Student: Which surface of the target does this nanobody cover?

Tutor: A patch made mostly of loops, with the edge of a helix and a little strand, on a glutaredoxin domain-containing protein from Marinococcus. The structures are models, and every effect on binding comes from a computed assessment of the interface rather than an experiment.

Student: Here is the target: MNYEVQIFTQPNCSSCAKVKGWFQENRISYIEKDIVNDPQANQEFGALNEKFVPITIITADDKRHQVVGPNLKKIKTIVTATGISGQSH

And the starting nanobody: EVQLVESGGGLVQTGDSLRLSCAASGSLDDFFEMAWFRQAPGKQRELVARVYSDGNTYYADFAKVRFTISRDTAKQTVYLQMSSLRPEDTAVYYCAVADDDGPYWGQGTQVTVSS

The two are predicted to dock like this:
């Protein structure tokens, strides 16, 4: 299965820590995109037309899912529906 | 839908202090983030300060010393205390809050700092 999880974050973001923690607890790999310390991540974030973090992008089987904020219920629903499970990349 | 009403803007002199208020129509506990942004003529809207649901804060570099974001959950209100104002702080200031359905923005309040 082809999937990728990206999480846009910034320093001191407790909501970002909640989302990262959920993926870590479930052993699901993700790419952290720190919009303050990584200029490429900042540019990508600007293209989303969003102003708040975290933003979680889950791409599976050519479908893109975007979750605003620490909505762990929605994240879990997407992960379950797409069949993503805790395994190494 | 969440309604936000900013107040406290106006014309002030260099060196003055000003407190902006943002009253929310719902509970602040429903939001994972509350923030102030500003937009000067001809510039992009920029972050001033954020406060998260646990009270943790983040400030833009220009705001770290002179501005304080706070909230009063009993009054459903977010504040921006601004001190040592300069002409470069002249902008429309926007309150924003975010929940799982997306951000909500106020209409903005004008702050004008004369030299």
């Amino acid at each position: 299965m082809n999937y990728e999880v990206q999480i846009f974050t910034q320093p001191n973001c407790s909501s970002c820590a909640k989302v990262k923690g959920w993926f870590q607890e479930n052993r699901i790999s993700y790419i952290e995109k720190d919009i303050v310390n990584d200029p490429q991540a900042n540019q990508e974030f600007g293209a989303l037309n969003e102003k708040f973090v975290p933003i979680t992008i889950i791409t599976a089987d050519d479908k893109r899912h975007q979750v605003v904020g620490p909505n762990l219920k929605k994240i879990k629903t997407i992960v379950t529906a797409t069949g993503i499970s805790g395994q190494s990349h | 839908e969440v309604q936000l009403v900013e107040s406290g803007g106006g014309l002030v002199q260099t060196g003055d202090s000003l407190r902006l208020s943002c009253a929310a129509s719902g509970s602040l506990d429903d939001f994972f983030e509350m923030a102030w942004f500003r937009q000067a003529p001809g510039k992009q809207r920029e972050l001033v300060a954020r406060v998260y649901s646990d009270g943790n804060t983040y400030y833009a570099d220009f705001a770290k010393v002179r501005f304080t974001i706070s909230r009063d959950t009993a009054k459903q209100t977010v504040y921006l205390q601004m001190s040592s104002l300069r002409p470069e702080d002249t902008a429309v200031y926007y309150c924003a809050v975010a929940d799982d359905d997306g951000p909500y923005w106020g209409q903005g309040t004008q702050v004008t700092v004369s030299s």

Numbering runs sequentially along each chain, without an antibody scheme. The first trial is Y52F/D100Y. What happens?

Tutor: Binder Tyr52, in CDR2, hydrogen-bonds to target Gln10 and touches Cys13, while Asp100, in CDR3, rests against target Asn71. The pair ranks far better and becomes the parent, the design later changes build on. Binder Phe52 lies against target Gln10, Asn12 and Cys13. Tyr100 covers target Pro70 and Asn71 and hydrogen-bonds to the Pro70 backbone. Bonds also appear from binder Glu33 to the target's Val53 backbone, and from the binder's Thr57 backbone to target Asn12. Both rings may improve the fit, but this trial cannot divide the credit.

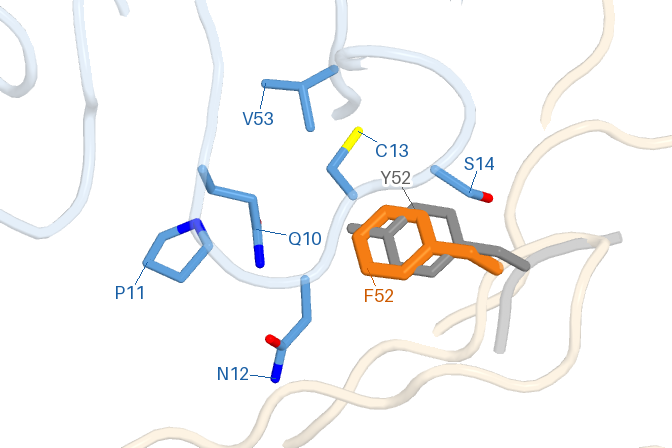
Y52F beside target Gln10, Asn12 and Cys13, with the old side chain gray, the new one orange and target residues blue. In every panel, a dashed line is a polar contact in that particular model; the discussion ignores those that don't recur across predictions.

Student: What about A96P/Y100W, both in CDR3?

Tutor: Ala96 touches the target's own Phe52, and Tyr100 meets target Pro70 and Asn71. The variant ranks worse. Both replacements keep those neighbors, but the bond to the Pro70 backbone disappears. Losing the tyrosine hydroxyl may matter, or proline may strain the binder's backbone.

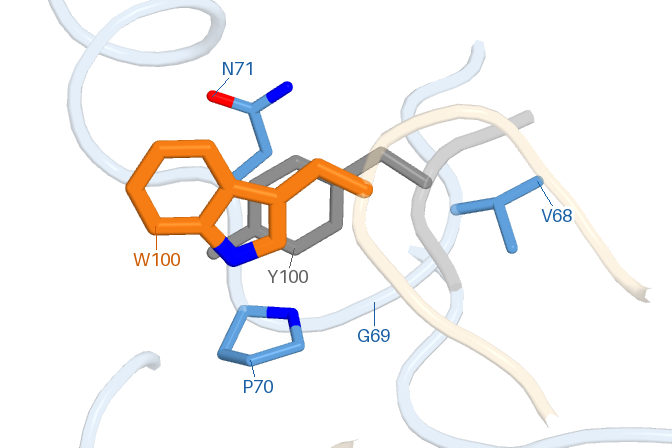
Y100W beside target Pro70 and Asn71.

Student: And V97I?

Tutor: Val97, in CDR3, only grazes target Phe52. Predicted binding is greatly reduced. Ile97 makes no lasting target contact, and binder Phe32 and Ala35 lose touch with target Phe52. The extra bulk probably acts indirectly, shifting residues that do face the target.

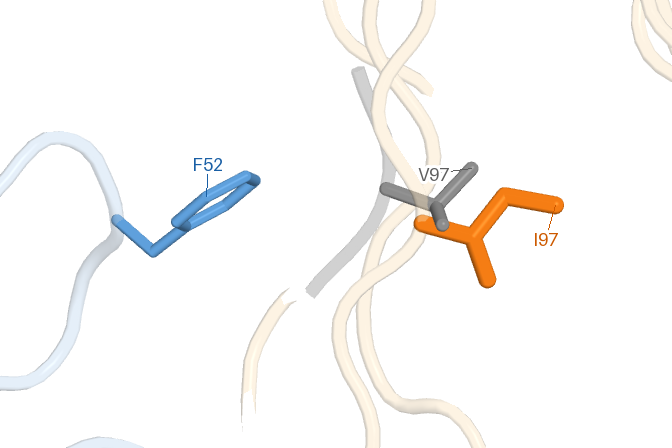
V97I near target Phe52.

Student: How does R50N/P103H fare?

Tutor: Arg50, in CDR2, hydrogen-bonds to target Gln10 and the Lys51 backbone; Pro103, in CDR3, touches target Phe52. Predicted binding is essentially unchanged, and the parent stays. Asn50 still bonds to Gln10, though not to Lys51, and His103 retains the Phe52 contact. Those contacts may suffice, or the changes may offset each other.

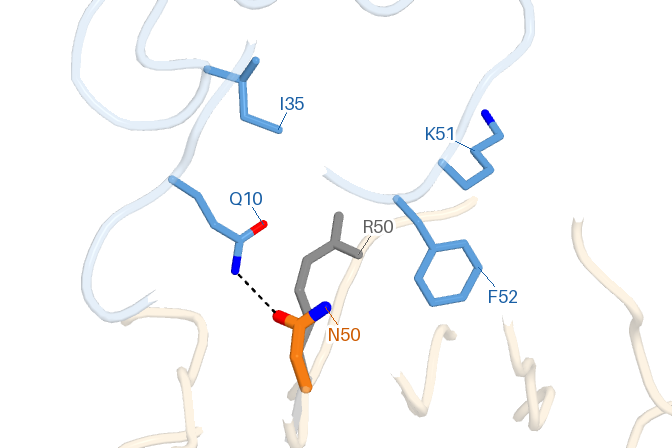
R50N with target Gln10 and Lys51.

Student: What does F52K/Y58F do in CDR2?

Tutor: Binder Phe52 covers target Gln10, Asn12 and Cys13, and Tyr58 leans on target Gln10 and Val36. The predicted effect is strongly negative. No reliable pose emerges, so there are no new contacts to read. Placing a charge where a nonpolar ring sits could be costly, but Y58F might contribute too.

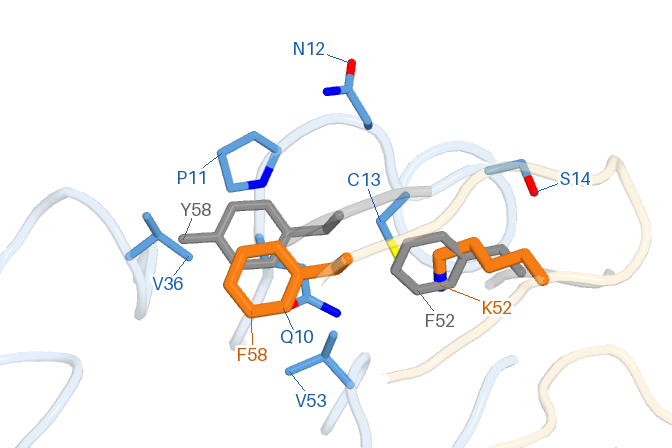
F52K/Y58F with target Gln10, Asn12, Cys13 and Val36.

Student: And E33Q, in CDR1?

Tutor: Glu33 touches target Phe52 and hydrogen-bonds to the Val53 backbone. This change is predicted to boost binding and joins the parent. Gln33 keeps both interactions, so the contacts alone don't explain the gain. Perhaps a neutral amide is easier to bury beside an aromatic ring than a charged carboxylate.

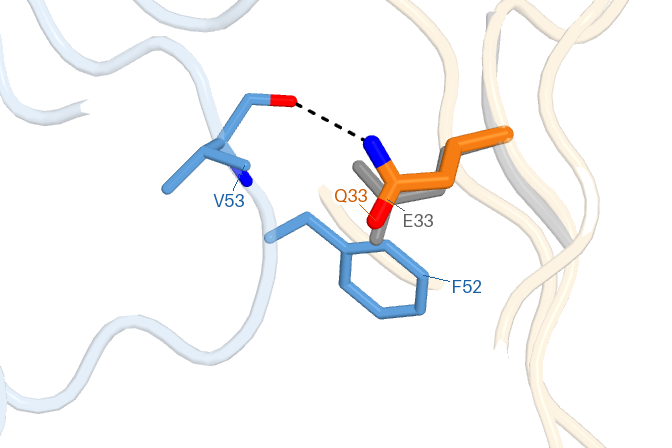
E33Q beside target Phe52 and Val53.

Student: What happens with R50S?

Tutor: Arg50 bridges target Gln10 and the Lys51 backbone. Serine ranks worse. It scarcely reaches Gln10, and binder Gln33 loses its bond to target Val53. Since the asparagine variant keeps a Gln10 bond and holds its rank, enough polar reach for Gln10 may matter more here than positive charge.

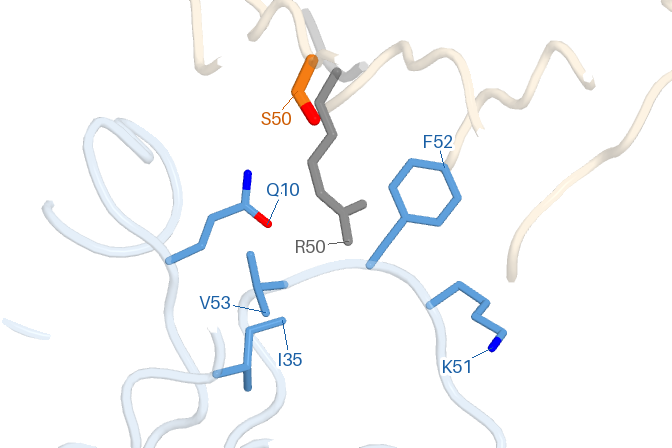
R50S with target Gln10, Lys51 and Val53.

Student: How about F52L/S53Y?

Tutor: Binder Phe52 sits over target Gln10, Asn12 and Cys13, while its CDR2 neighbor Ser53 brushes target Ser14 and Ser15. The pair ranks far worse, and the binder cannot be placed with confidence. Leucine may miss the ring's flat contact, or tyrosine may crowd the start of the target helix.

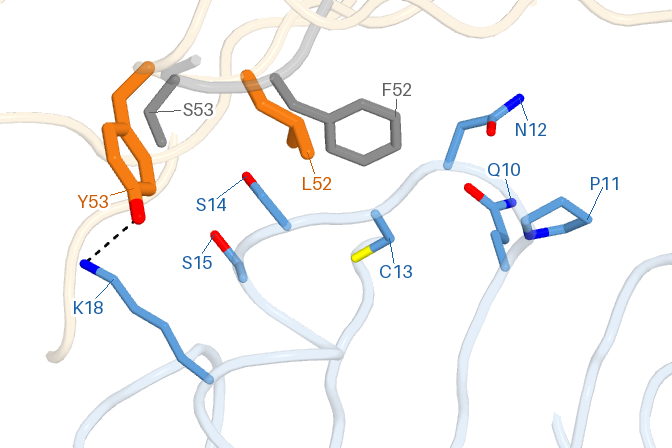
F52L/S53Y with target Gln10, Cys13, Ser14 and Ser15.

Student: What is predicted for Y58D?

Tutor: Tyr58 rests against target Gln10 and Val36. The change is predicted to diminish binding sharply. Asp58 hydrogen-bonds to Gln10 but leaves Val36, and binder Thr57 loses its backbone bond to target Asn12. A new polar bond apparently cannot replace the ring's broad surface.

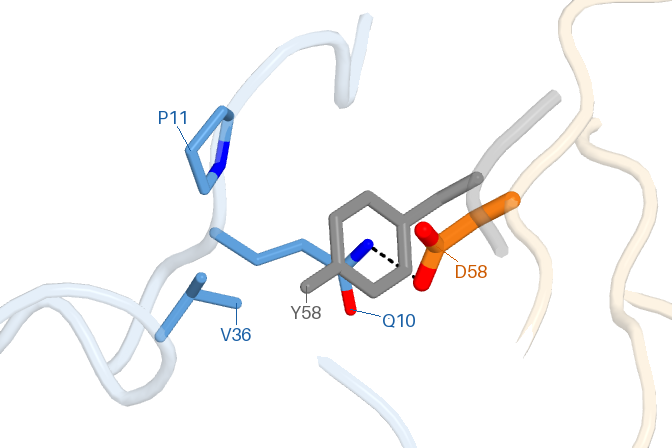
Y58D beside target Gln10, Pro11 and Val36.

Student: And F32G, in CDR1?

Tutor: Phe32 lies across target Val68, Gly69 and Pro70. Predicted binding is much reduced. Gly32 only skims target Ser15, and binder Tyr100 loses its hold on target Pro70, although its backbone gains a bond to Asn71. The phenylalanine likely both covers this nonpolar patch and helps position Tyr100.

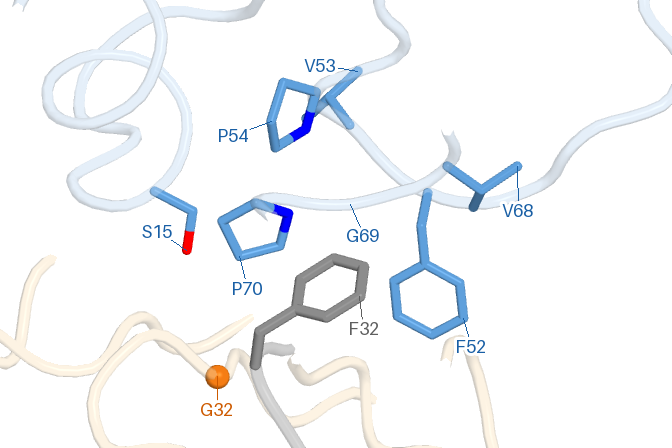
F32G with target Ser15, Val68, Gly69 and Pro70.

Student: F52Y restores the starting residue. How does it compare?

Tutor: The parent's Phe52 contacts target Gln10, Asn12 and Cys13. The reversal ranks worse. Tyr52 keeps only Cys13, and the bond between binder Thr57 and target Asn12 goes. This isolates a preference for phenylalanine, perhaps because the added hydroxyl keeps CDR2 from settling against the target loop.

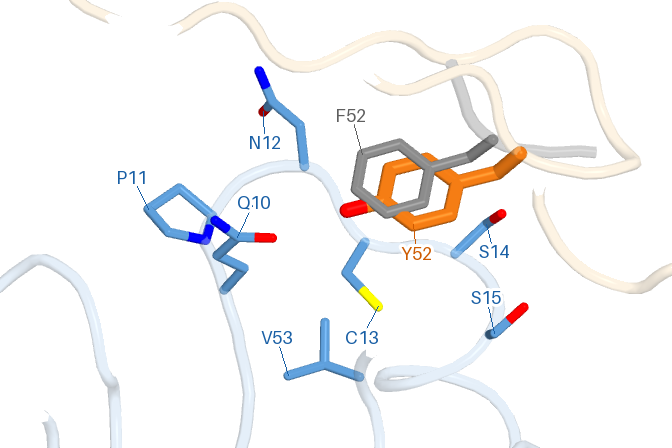
F52Y beside target Gln10, Asn12 and Cys13.

Student: What comes of F32T/P103M?

Tutor: Phe32 covers target Val68 through Pro70, and Pro103 meets target Phe52. The predicted effect is strongly negative, with no dependable pose to inspect. That fits the need for a large side chain suggested by F32G, though methionine's share is unknown.

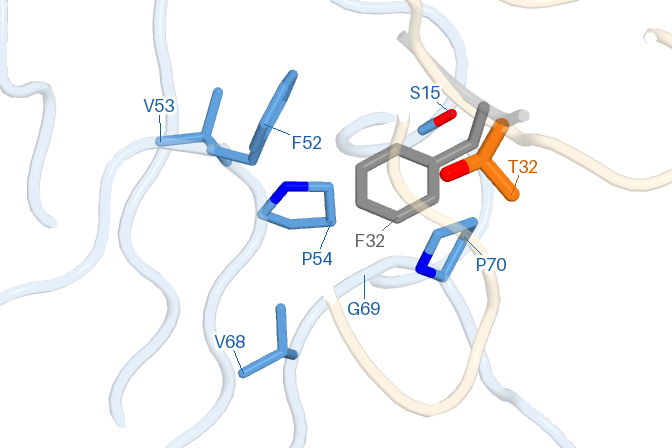
F32T with target Val68, Gly69 and Pro70.

Student: And F52N?

Tutor: This replaces the binder ring lying over target Gln10, Asn12 and Cys13. Predicted binding is reduced. Asn52 bonds to target Ser14 instead. Binder Arg50 trades its bond to target Lys51 for contacts with Asn12 and Cys13, and binder Gln33 loses its bond to target Val53. The rearrangement seems to compensate only partly for the missing ring.

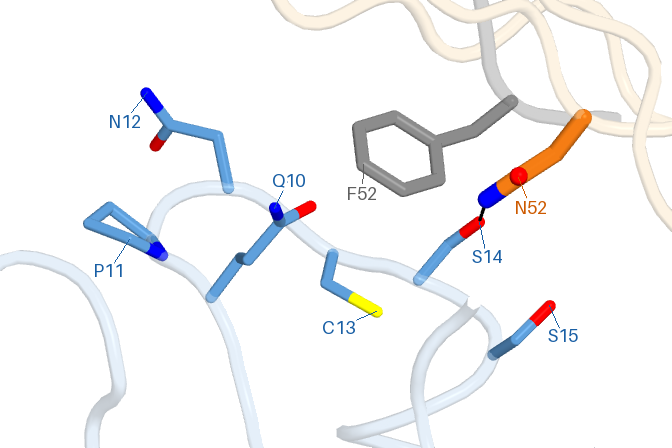
F52N with target Asn12, Cys13 and Ser14.

Student: What does S53D/Y58W do?

Tutor: Ser53 makes only glancing contact with target Ser14 and Ser15, and Tyr58 touches target Gln10 and Val36. The pair ranks better and becomes the parent. Asp53 hydrogen-bonds to both serines and forms a salt bridge with target Lys18. Trp58 keeps the tyrosine's neighbors and adds target Pro11. A carboxylate generally suits the start of a helix, and a larger ring covers more surface, so either change or both could be responsible.

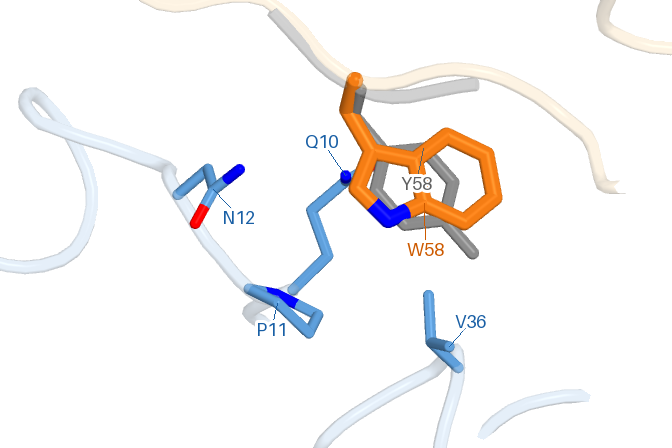
Y58W beside target Gln10, Pro11 and Val36.

Student: How does F52I fare on that parent?

Tutor: Binder Phe52 still spans target Gln10, Asn12 and Cys13. Isoleucine ranks far worse. It touches only Cys13, while binder Asp53 loses its bond to target Ser15 and binder Arg50 its bond to target Lys51. Being hydrophobic seems insufficient here; the flat shape probably matters.

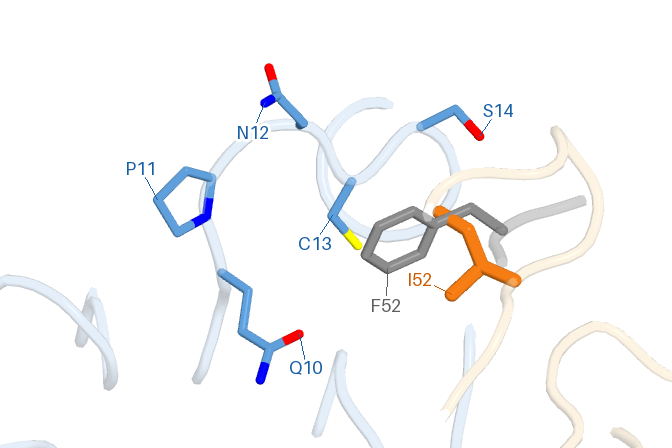
F52I with target Gln10, Asn12 and Cys13.

Student: And A35R?

Tutor: Ala35, in CDR1, sits against target Phe52. Arginine is predicted to diminish binding greatly, and the modelled complex is too uncertain to interpret. A long, charged side chain likely cannot fit in the pocket that receives the target's ring.

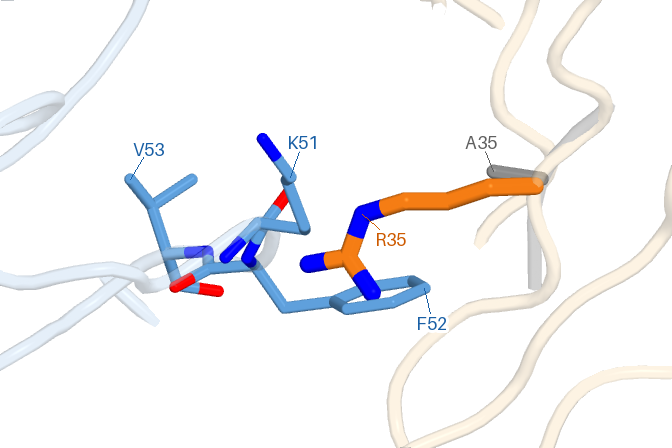
A35R laid onto the parent's pose, with target Lys51, Phe52 and Val53.

Student: Which design is best overall?

Tutor: The one carrying E33Q/Y52F/S53D/Y58W/D100Y. It ranks far better than the start and has a confidently predicted interface.

Its sequence is: EVQLVESGGGLVQTGDSLRLSCAASGSLDDFFQMAWFRQAPGKQRELVARVFDDGNTWYADFAKVRFTISRDTAKQTVYLQMSSLRPEDTAVYYCAVADYDGPYWGQGTQVTVSS

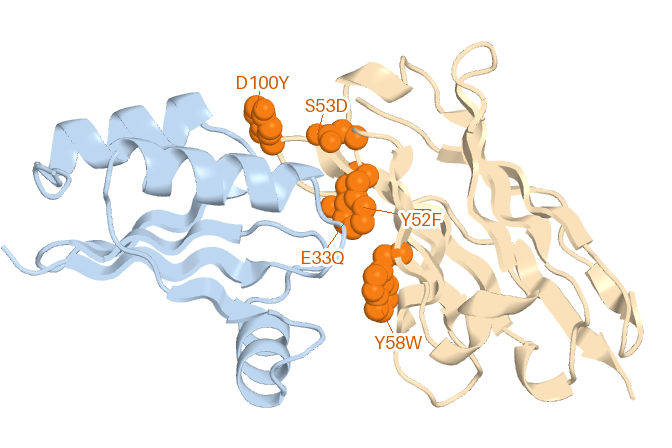
The whole final complex, with the target pale blue, the binder pale orange and side chains that differ from the start as orange spheres.

Student: So what does this target want from a binder?

Tutor: The predictions favor a snug pocket around target Phe52, lined by binder Ala35, Phe37, Ala96, Ala98 and Pro103, with a neutral Gln33 bonding to the target's Val53 backbone. Framework Phe37 and Trp105 rest against target Lys51.

They also favor aromatic binder residues on either side: Phe32 and Tyr100 over target Val68 through Asn71, and Phe52 with a large ring at position 58 over target Gln10 through Cys13. Binder position 50 seems to need a polar side chain that reaches target Gln10. Asp53 suits target Ser14, Ser15 and Lys18, although its benefit is seen only together with Trp58.

In the binder, the predictions argue against removing the rings at 32 and 58, replacing phenylalanine at 52, shortening 50 to serine, or adding bulk at 35 or 97, even though 97 hardly meets the target.